Designing a minibinder for a formyltransferase family protein

The target is a formyltransferase family protein from Actinomycetes, possibly just one domain of it.

Target sequence: MRIVFLGYGEIGATVLGPLAERHEVTMVVTHEPAYAGLREQHVVTLAEKLGLPFRFARRADEPQVLPVLREAAPEVLVSANWRTRLPESVLNIPTRYPVNVHDALLPAYAGFGSVNWSIRNGESRIGR

Starting binder sequence: MIILYIPRKNREKAKELEKKMTEELGEPVEVKPDDKGPPVDPDFLEDIIEALKAVAKKKREKRQ

A model of the two together, with the target as the first chain:
């Protein structure tokens, strides 16, 4: 399948790798390595190693990113450890469905702007 | 805990998947169903499960 991948950190890269072996990853979006003081490069490093196209973004609905996701024409959108809220404008891009994976136990990083957008019920906003 | 948001319209089947994945991965898994769009493709779900096994392994390594 054609996949757009949104992810960050070691968990993000751990999901991306196996998917990229079996599917066509048409675009990777990750946070900058310095995002919120986390200094994680796992996803961008893997994307570079595998020759996958990628972009940096804080939010997936930024004006410079959203058209790129649409042009990638994904069948499936996979987010793994993505740190900002995914609005419906992003979740509706895939022609089949979105899939979201995150680790609810990441509160160890919450004090530096880490945000777990789906911990409550998949529809909730993080407790703003 | 690993939280998976995936198309699965039947809540009972989502709970069955939660139980199966929790046992297979050795990590608590919550499946949050979405009733919009087509059901998840079974072969793609298997690929997701394999990726999550690697995630579960990473989580255990960090606890050491």
């Amino acid at each position: 399948m054609r996949i757009v991948f949104l992810g960050y950190g070691e968990i993000g890269a751990t999901v991306l790798g196996p998917l990229a072996e079996r599917h066509e990853v048409t675009m990777v979006v990750t946070h900058e390595p310095a995002y919120a003081g986390l200094r994680e490069q796992h996803v961008v490093t893997l994307a570079e190693k595998l020759g996958l196209p990628f972009r940096f973004a804080r939010r997936a609905d930024e004006p410079q990113v959203l058209p790129v996701l649409r042009e990638a024409a994904p069948e499936v959108l996979v987010s793994a450890n993505w740190r900002t809220r995914l609005p419906e404008s992003v979740l509706n891009i895939p022609t089949r469905y979105p899939v979201n994976v995150h680790d609810a136990l990441l509160p160890a990083y919450a004090g530096f702007g880490s945000v777990n957008w789906s911990i409550r019920n998949g529809e909730s906003r993080i407790g703003r | 805990m690993i939280i998976l948001y995936i198309p699965r319209k039947n809540r009972e089947k989502a709970k069955e998947l939660e139980k199966k994945m929790t046992e297979e991965l050795g990590e608590p898994v919550e499946v949050k169903p979405d009733d919009k769009g087509p059901p998840v493709d079974p072969d793609f779900l298997e690929d997701i499960i394999e990726a999550l096994k690697a995630v579960a392994k990473k989580k255990r390594e960090k606890r050491q």

All structures and binding effects described here come from computation, and none has been measured.

Design 1. We begin with L4A, F44S and D47S. Binder L4 only grazes target V99, N100 and V101. Binder F44 rests against target M1, I3, H23, V76 and Y97, while binder D47 forms a salt bridge with target R22 and a hydrogen bond to H23. Predicted affinity is sharply down, so the starting design remains the current lead. No reliable bound structure emerges. Serine can neither fill a phenylalanine's space nor supply an aspartate's charge, so either loss could be responsible.

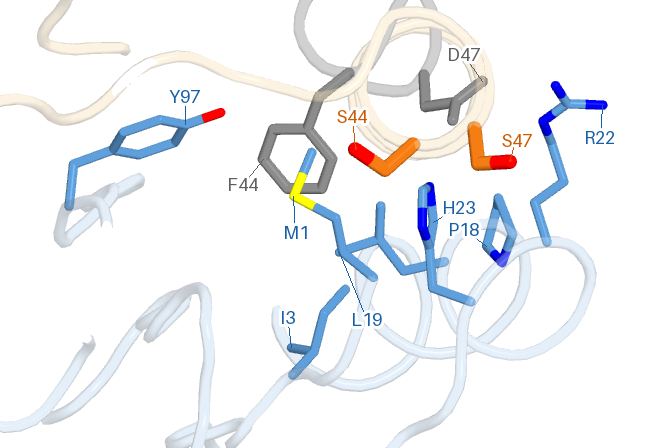
F44S and D47S laid onto the earlier pose near target M1, I3, R22, H23 and Y97, with old side chains gray, new ones orange and target residues blue. Here and below, any dashes link polar atoms that lie close in one sampled model; the text follows the consensus of the predictions, so the two can differ.

Design 2. V40I changes a binder loop residue that lies against target Y97. Compared with the current lead, the predicted outcome is a wash, and the mutation is not kept. Isoleucine touches the same tyrosine, and binder F44 adds a contact with target V78. Either branched hydrophobic side chain appears adequate here.

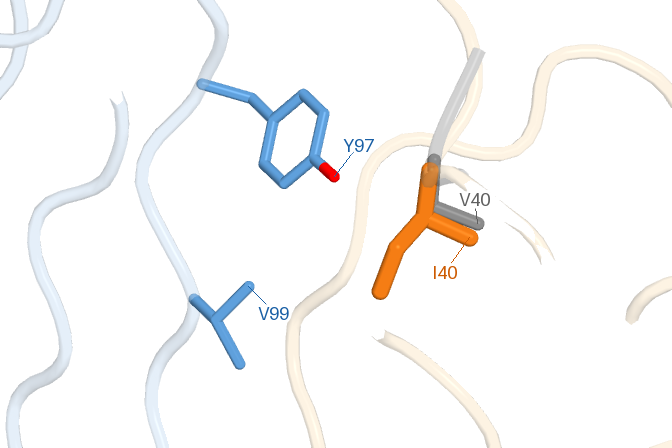
V40I beside target Y97 and V99.

Design 3. This design combines M1R, Y5G and P38F. Binder M1 and Y5 make backbone hydrogen bonds with target A104 and N100, respectively, and pack against those residues. Binder P38 touches target R96. It would seem that the set leaves predicted affinity far lower, and we discard it. The binder has no dependable placement. Glycine may loosen the binder's first strand where it pairs with the target, but the other mutations could also contribute.

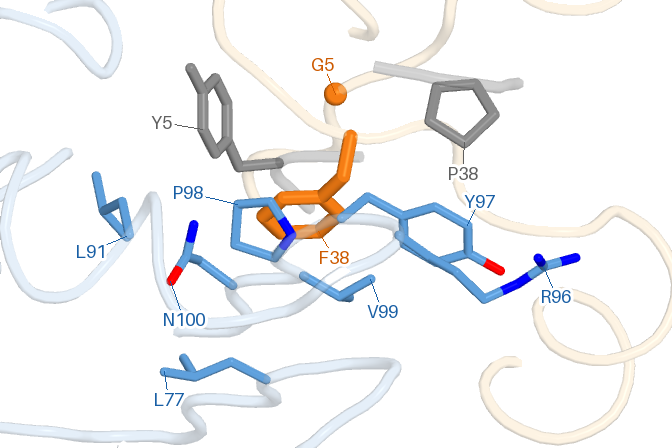
Y5G and P38F laid onto the earlier pose near target R96, Y97, P98, V99 and N100.

Design 4. Y5M alters only the strand residue that pairs with target N100. Predicted affinity comes out flat, and the current lead stands. Methionine preserves the backbone bond and also reaches target F112 and W117, while binder F44 picks up target L19 and V78. The tyrosine ring seems dispensable, and extra contacts need not improve a prediction.

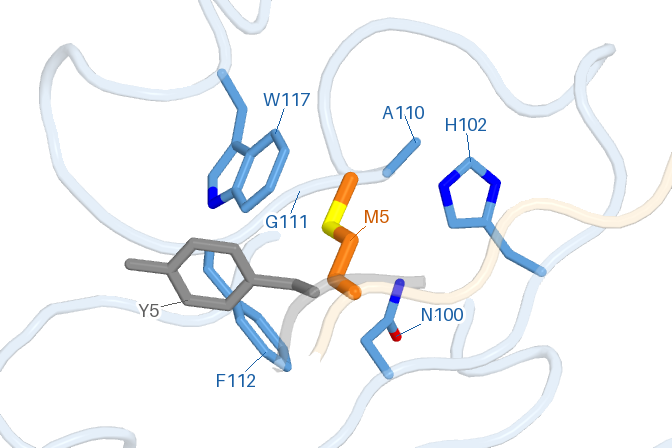
Y5M with target N100, H102, F112 and W117.

Design 5. Here the mutations are Y5H, P38K and V40I, at binder positions that touch target N100, R96 and Y97, respectively. The predicted binding outcome is a gain, and all three pass into the new current lead. Binder H5 keeps the backbone pairing, adds another hydrogen bond to target N100 and touches F112. Binder K38 makes a backbone hydrogen bond with target R96, although this brings two positive charges close together. Binder I40 stays on target Y97, and F44 extends to target L19 and V78. Since V40I alone changed little, the new hydrogen bonds are plausible contributors, but neither is tested separately.

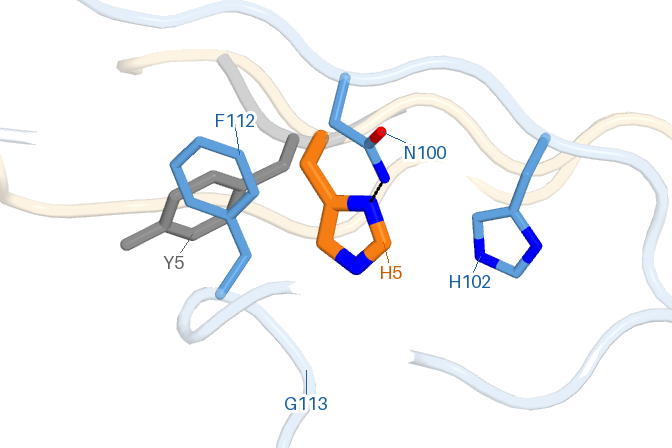
Y5H with target N100, H102 and F112.

Design 6. Next come I3L, D34I, F44V and D47V. Binder I3 pairs through its backbone with target H102 and touches A104, and binder D34 just brushes target F112. Binder F44 sits in the largely hydrophobic patch around target I3, L19 and V76, with binder D47 bridging to target R22. Together, these mutations appear to leave predicted affinity much lower, and none is kept. The binder takes up a different pose: L3 loses the strand pairing, V44 moves to target R96 and Y97, V47 makes only glancing contacts, and I34 finds no stable partner. Disturbing several anchors at once probably costs the original arrangement.

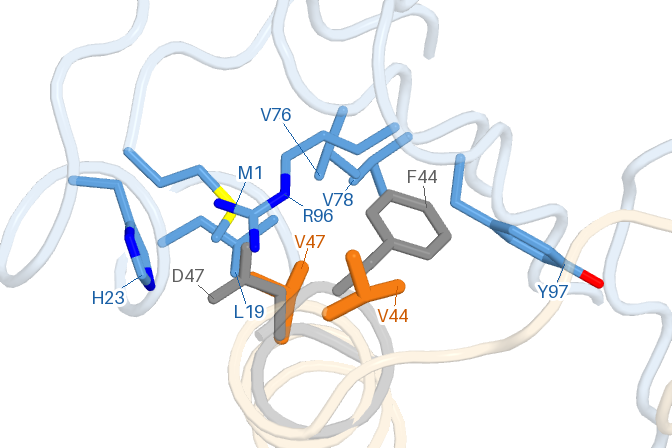
F44V and D47V, with the old binder laid onto the new pose, near target M1, L19, H23, R96 and Y97.

Design 7. K36Y replaces a binder loop lysine that forms a salt bridge with target E88. Predicted affinity registers as level, so the current lead keeps its lysine. Tyrosine hydrogen-bonds to target E88 and packs against E88, L91 and P98, but binder H5 loses its additional hydrogen bond to target N100. The new packing may roughly offset the lost polar interactions.

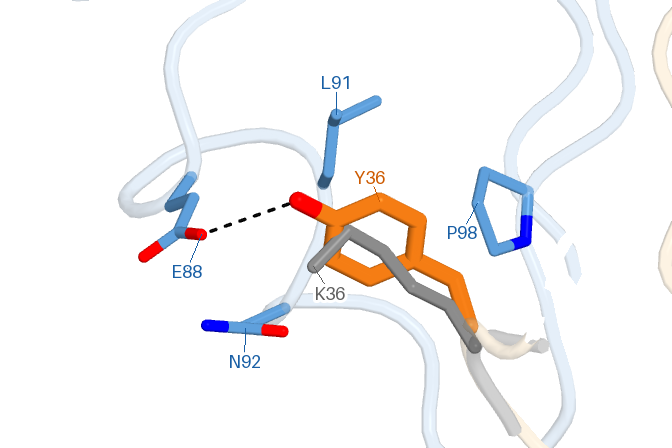
K36Y with target E88, L91, N92 and P98.

Design 8. D34I is now tried alone, replacing the binder aspartate that lightly touches target F112. Against the current lead, the computed result is a gain, and I34 is carried forward. Isoleucine settles against target P98. Nearby, binder K36 gains packing with target L91 and P98 and a hydrogen bond to N92. A nonpolar side chain suits proline's ring better than a carboxylate does, and it may help seat the whole loop. This mutation was also in design 6, a reminder that a useful change can be hidden by its companions.

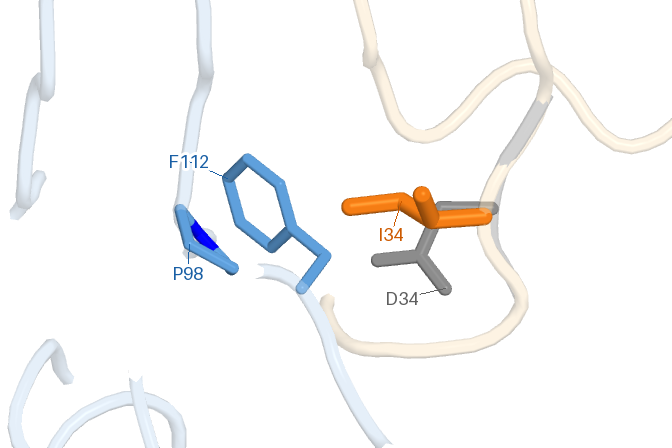
D34I with target P98 and F112.

Design 9. Consider M1Y, F44I, L52I and A54Y. Binder M1 pairs with target A104, and F44 fills the hydrophobic patch. Further along the binder's second helix, L52 touches target V101 and A54 skims target T14. The combination seems to leave predicted affinity far lower, and the current lead is unchanged. Binder Y1 and I52 keep their predecessors' partners, and Y54 packs against target T14, but I44 retains only target M1 and H23. Neighboring helix contacts shift too, with binder I48 leaving target L19 and binder A51 leaving target P18. The underfilled patch is a likely cause, suggesting that hydrophobicity needs the right shape.

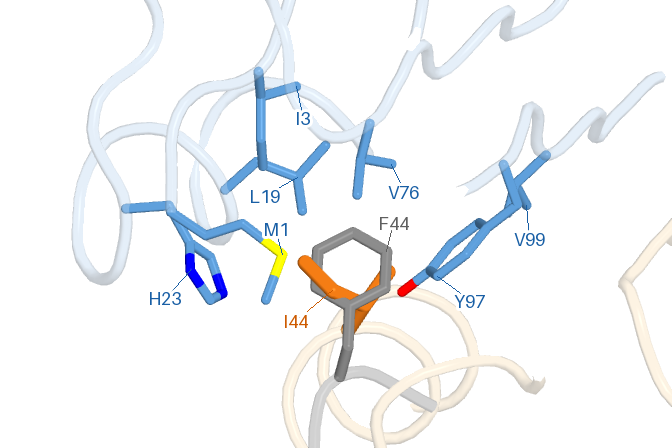
F44I near target M1, I3, L19, H23, V76 and Y97.

Design 10. This design carries I34V, F44R and K59A. Binder I34 rests on target P98, F44 occupies the hydrophobic patch, and K59 forms a salt bridge with target D103. Computed affinity is steeply down, and the set is dropped. No trustworthy complex is obtained. Placing arginine's charge among nonpolar residues is probably costly, though the shorter loop side chain and the removed salt bridge may matter as well.

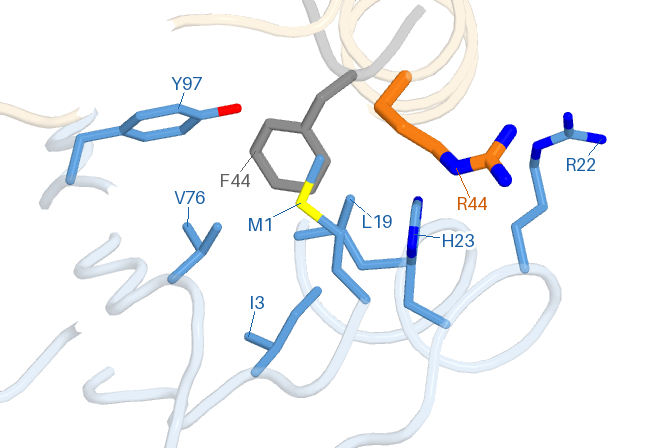
F44R laid onto the earlier pose near target I3, L19, R22, H23, V76 and Y97.

Design 11. We return to K36Y, now with I34 present. In this setting, binder K36 bridges to target E88, hydrogen-bonds to N92 and packs against L91 and P98. Relative to the current lead, the predicted outcome is a wash, and the mutation is not adopted. Tyrosine touches the same residues and hydrogen-bonds to target E88, while binder K38 loses its packing against target R96. Lysine and tyrosine both offer a nonpolar body with a polar tip, which may explain why either serves.

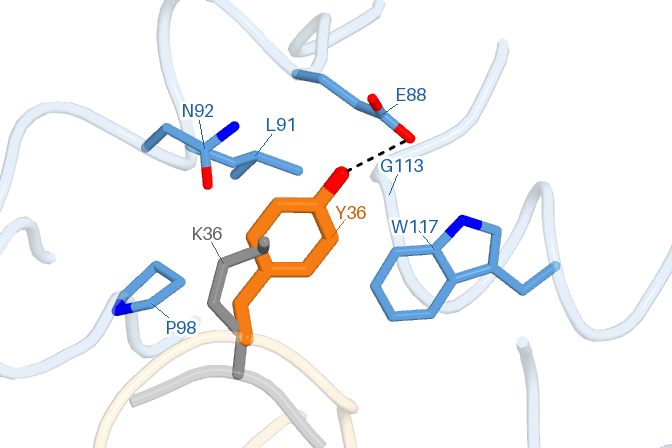
K36Y among target E88, L91, N92, P98 and W117.

Design 12. The mutations are E18Q, E30I, K36Y and I48M. Binder E18 and E30 have no persistent target contact, K36 lies by target E88, L91, N92 and P98, and binder I48 touches target L19. It would seem that this set leaves predicted affinity higher, and all four mutations enter the current lead. Binder Q18 and I30 remain off the interface, and Y36 makes the contacts seen in design 11. Binder M48 keeps target L19 and also reaches V78 and V99. Its long, flexible side chain may fill this hydrophobic surface better. K36Y alone changed little, but we cannot separate I48M from indirect effects of the other mutations.

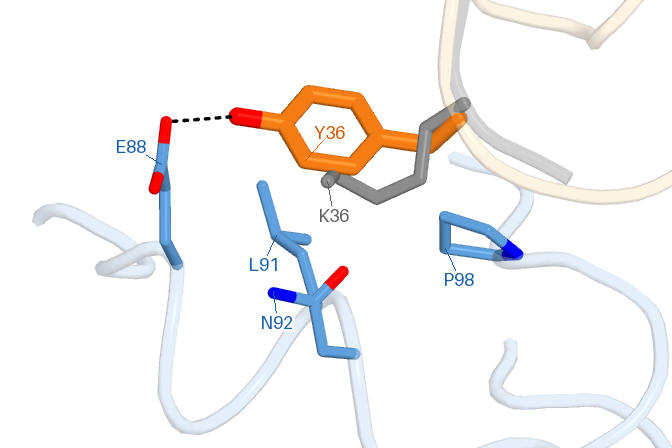
K36Y beside target E88, L91, N92 and P98.

Design 13. G37D adds a side chain to a binder loop glycine that only grazes target R96 and Y97. Predicted affinity is down, so glycine stays. Aspartate finds no lasting partner, and neighboring binder Y36 loses its hydrogen bond to target E88 and its packing on E88 and L91. Glycine may allow a backbone shape that positions Y36. Alternatively, the new negative charge may be unwelcome in a loop facing target E88.

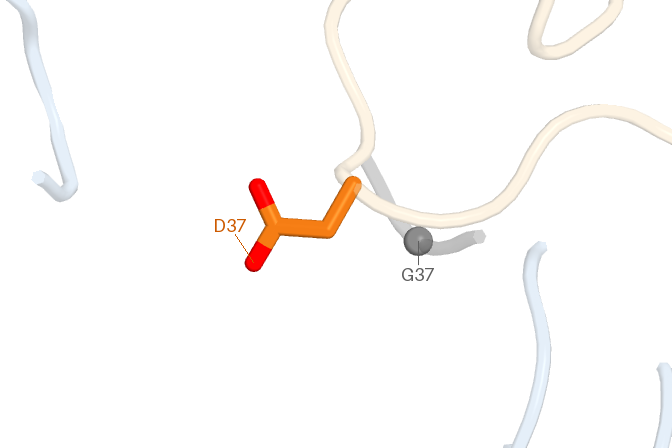
G37D, with the old binder laid onto the new pose and no target residue close enough to be drawn.

Design 14. Now take K13L, K32E and P39A. In the current lead, binder K13 and K32 have no consistent target contacts, and P39 brushes target Y97. The computed binding outcome is a loss, and these mutations are set aside. Binder L13 stays away from the target and A39 still brushes target Y97, while binder E32 gains target F112 and binder H5 gains target W117. However, binder I6 loses target V99, and K38 draws away from target R96. Removing proline may loosen the loop, but the contacts do not identify a clear cause.

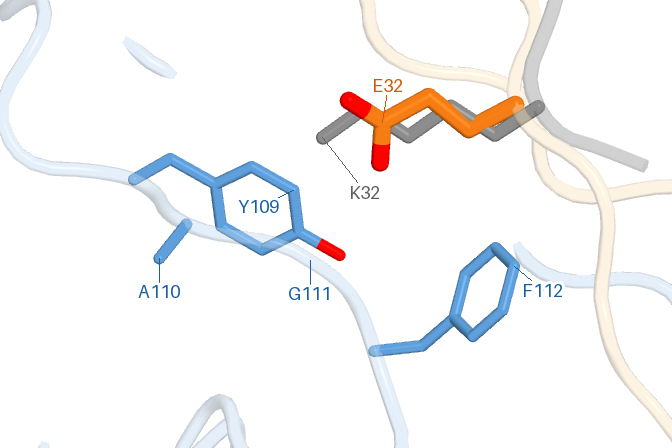
K32E near target Y109, A110, G111 and F112.

Design 15. Here we make I2T, I3V, D41S and F44L. Binder I2 lightly touches target V101 and H102, and binder I3 contacts target H102 and A104. Binder D41 bridges to target R96, hydrogen-bonds to Y97 and packs on M1 and Y97, near F44 in its patch. The set appears to leave predicted affinity far lower, and the current lead holds. Binder T2 remains peripheral, V3 loses target A104, and S41 keeps only a backbone hydrogen bond to target Y97. Binder L44 no longer reaches target I3, L19 or V78. Binder Y36 also shifts from target E88 and L91 toward R96 and Y97. The smaller side chains probably weaken several anchors together.

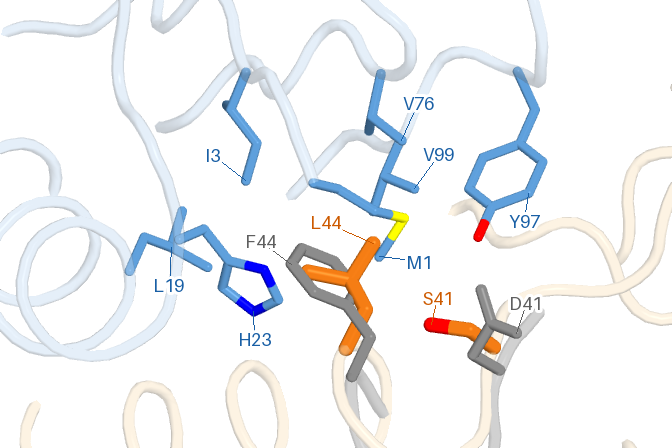
F44L and D41S, with the old binder laid onto the new pose, near target M1, I3, L19, H23, V76 and Y97.

Design 16. This design brings together I34V, K38W and K62H. Binder I34 lies on target P98, K38 makes its backbone bond with target R96, and K62 forms a salt bridge with target E10. Predicted affinity is far down, and nothing is carried forward. Binder V34 has no stable contact, W38 trades target R96 for packing on Y97, and H62 makes only a hydrogen bond to target E10. Binder I6 also loses target V99. A less well seated loop and a lost charge pair could both contribute.

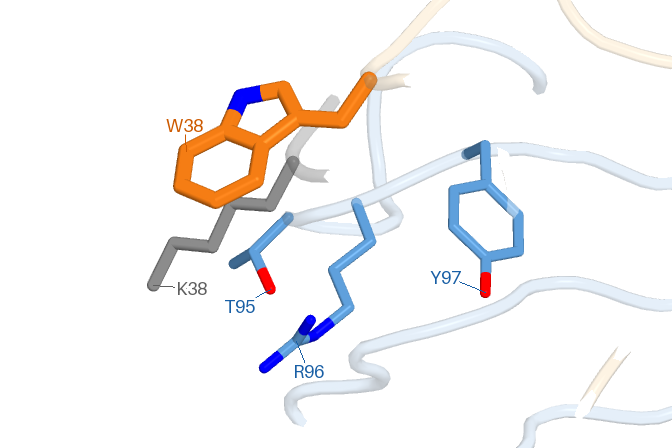
K38W near target T95, R96 and Y97.

The best design overall is design 12, which is predicted to bind far better than the start. It carries Y5H, E18Q, E30I, D34I, K36Y, P38K, V40I and I48M, and its interface is modelled with confidence.

Final binder sequence: MIILHIPRKNREKAKELQKKMTEELGEPVIVKPIDYGKPIDPDFLEDMIEALKAVAKKKREKRQ

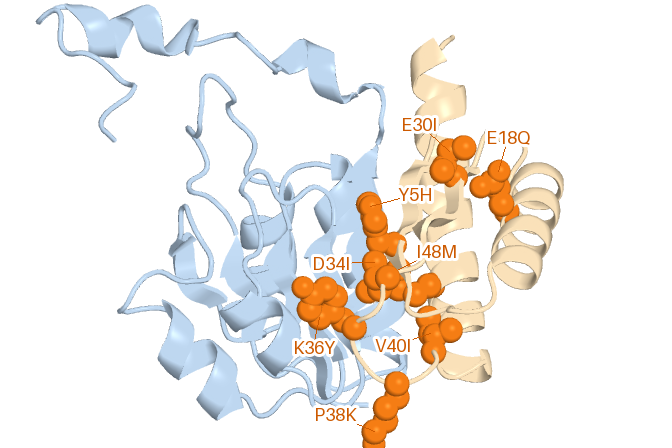
The whole final complex, with the target pale blue, the binder pale orange and the side chains that differ from the start as orange spheres.

What does this target want from a binder? First, the predictions favor a strand whose positions 1, 3 and 5 pair through the backbone with target A104, H102 and N100. Histidine at binder position 5 offers an extra hydrogen bond, although tyrosine and methionine also serve.

Second, they favor a helix with a hydrophobic face, anchored by binder F44 in the patch around target I3, L19, V76, V78 and Y97. Every design that replaces this phenylalanine fares far worse in prediction, though always with other mutations present. Binder M48, A51, L52 and V55 continue the nonpolar face. Complementary charges flank it: binder D41 and D47 meet target R96 and R22, binder K58 and K62 meet target E10, and binder K59 meets target D103.

Third, they favor a well seated loop, with binder I34 against target P98, the only gain traced to a single mutation. Lysine or tyrosine suits binder position 36, glycine suits 37, and valine or isoleucine suits 40. Binder K38 supplies a backbone bond to target R96.

The predictions argue against aspartate at binder position 37. With less certainty, since these changes come only in combinations, they also discourage smaller or charged residues at 44, glycine at 5, valine at 34, large aromatic rings at 38 and removal of the flanking salt bridges.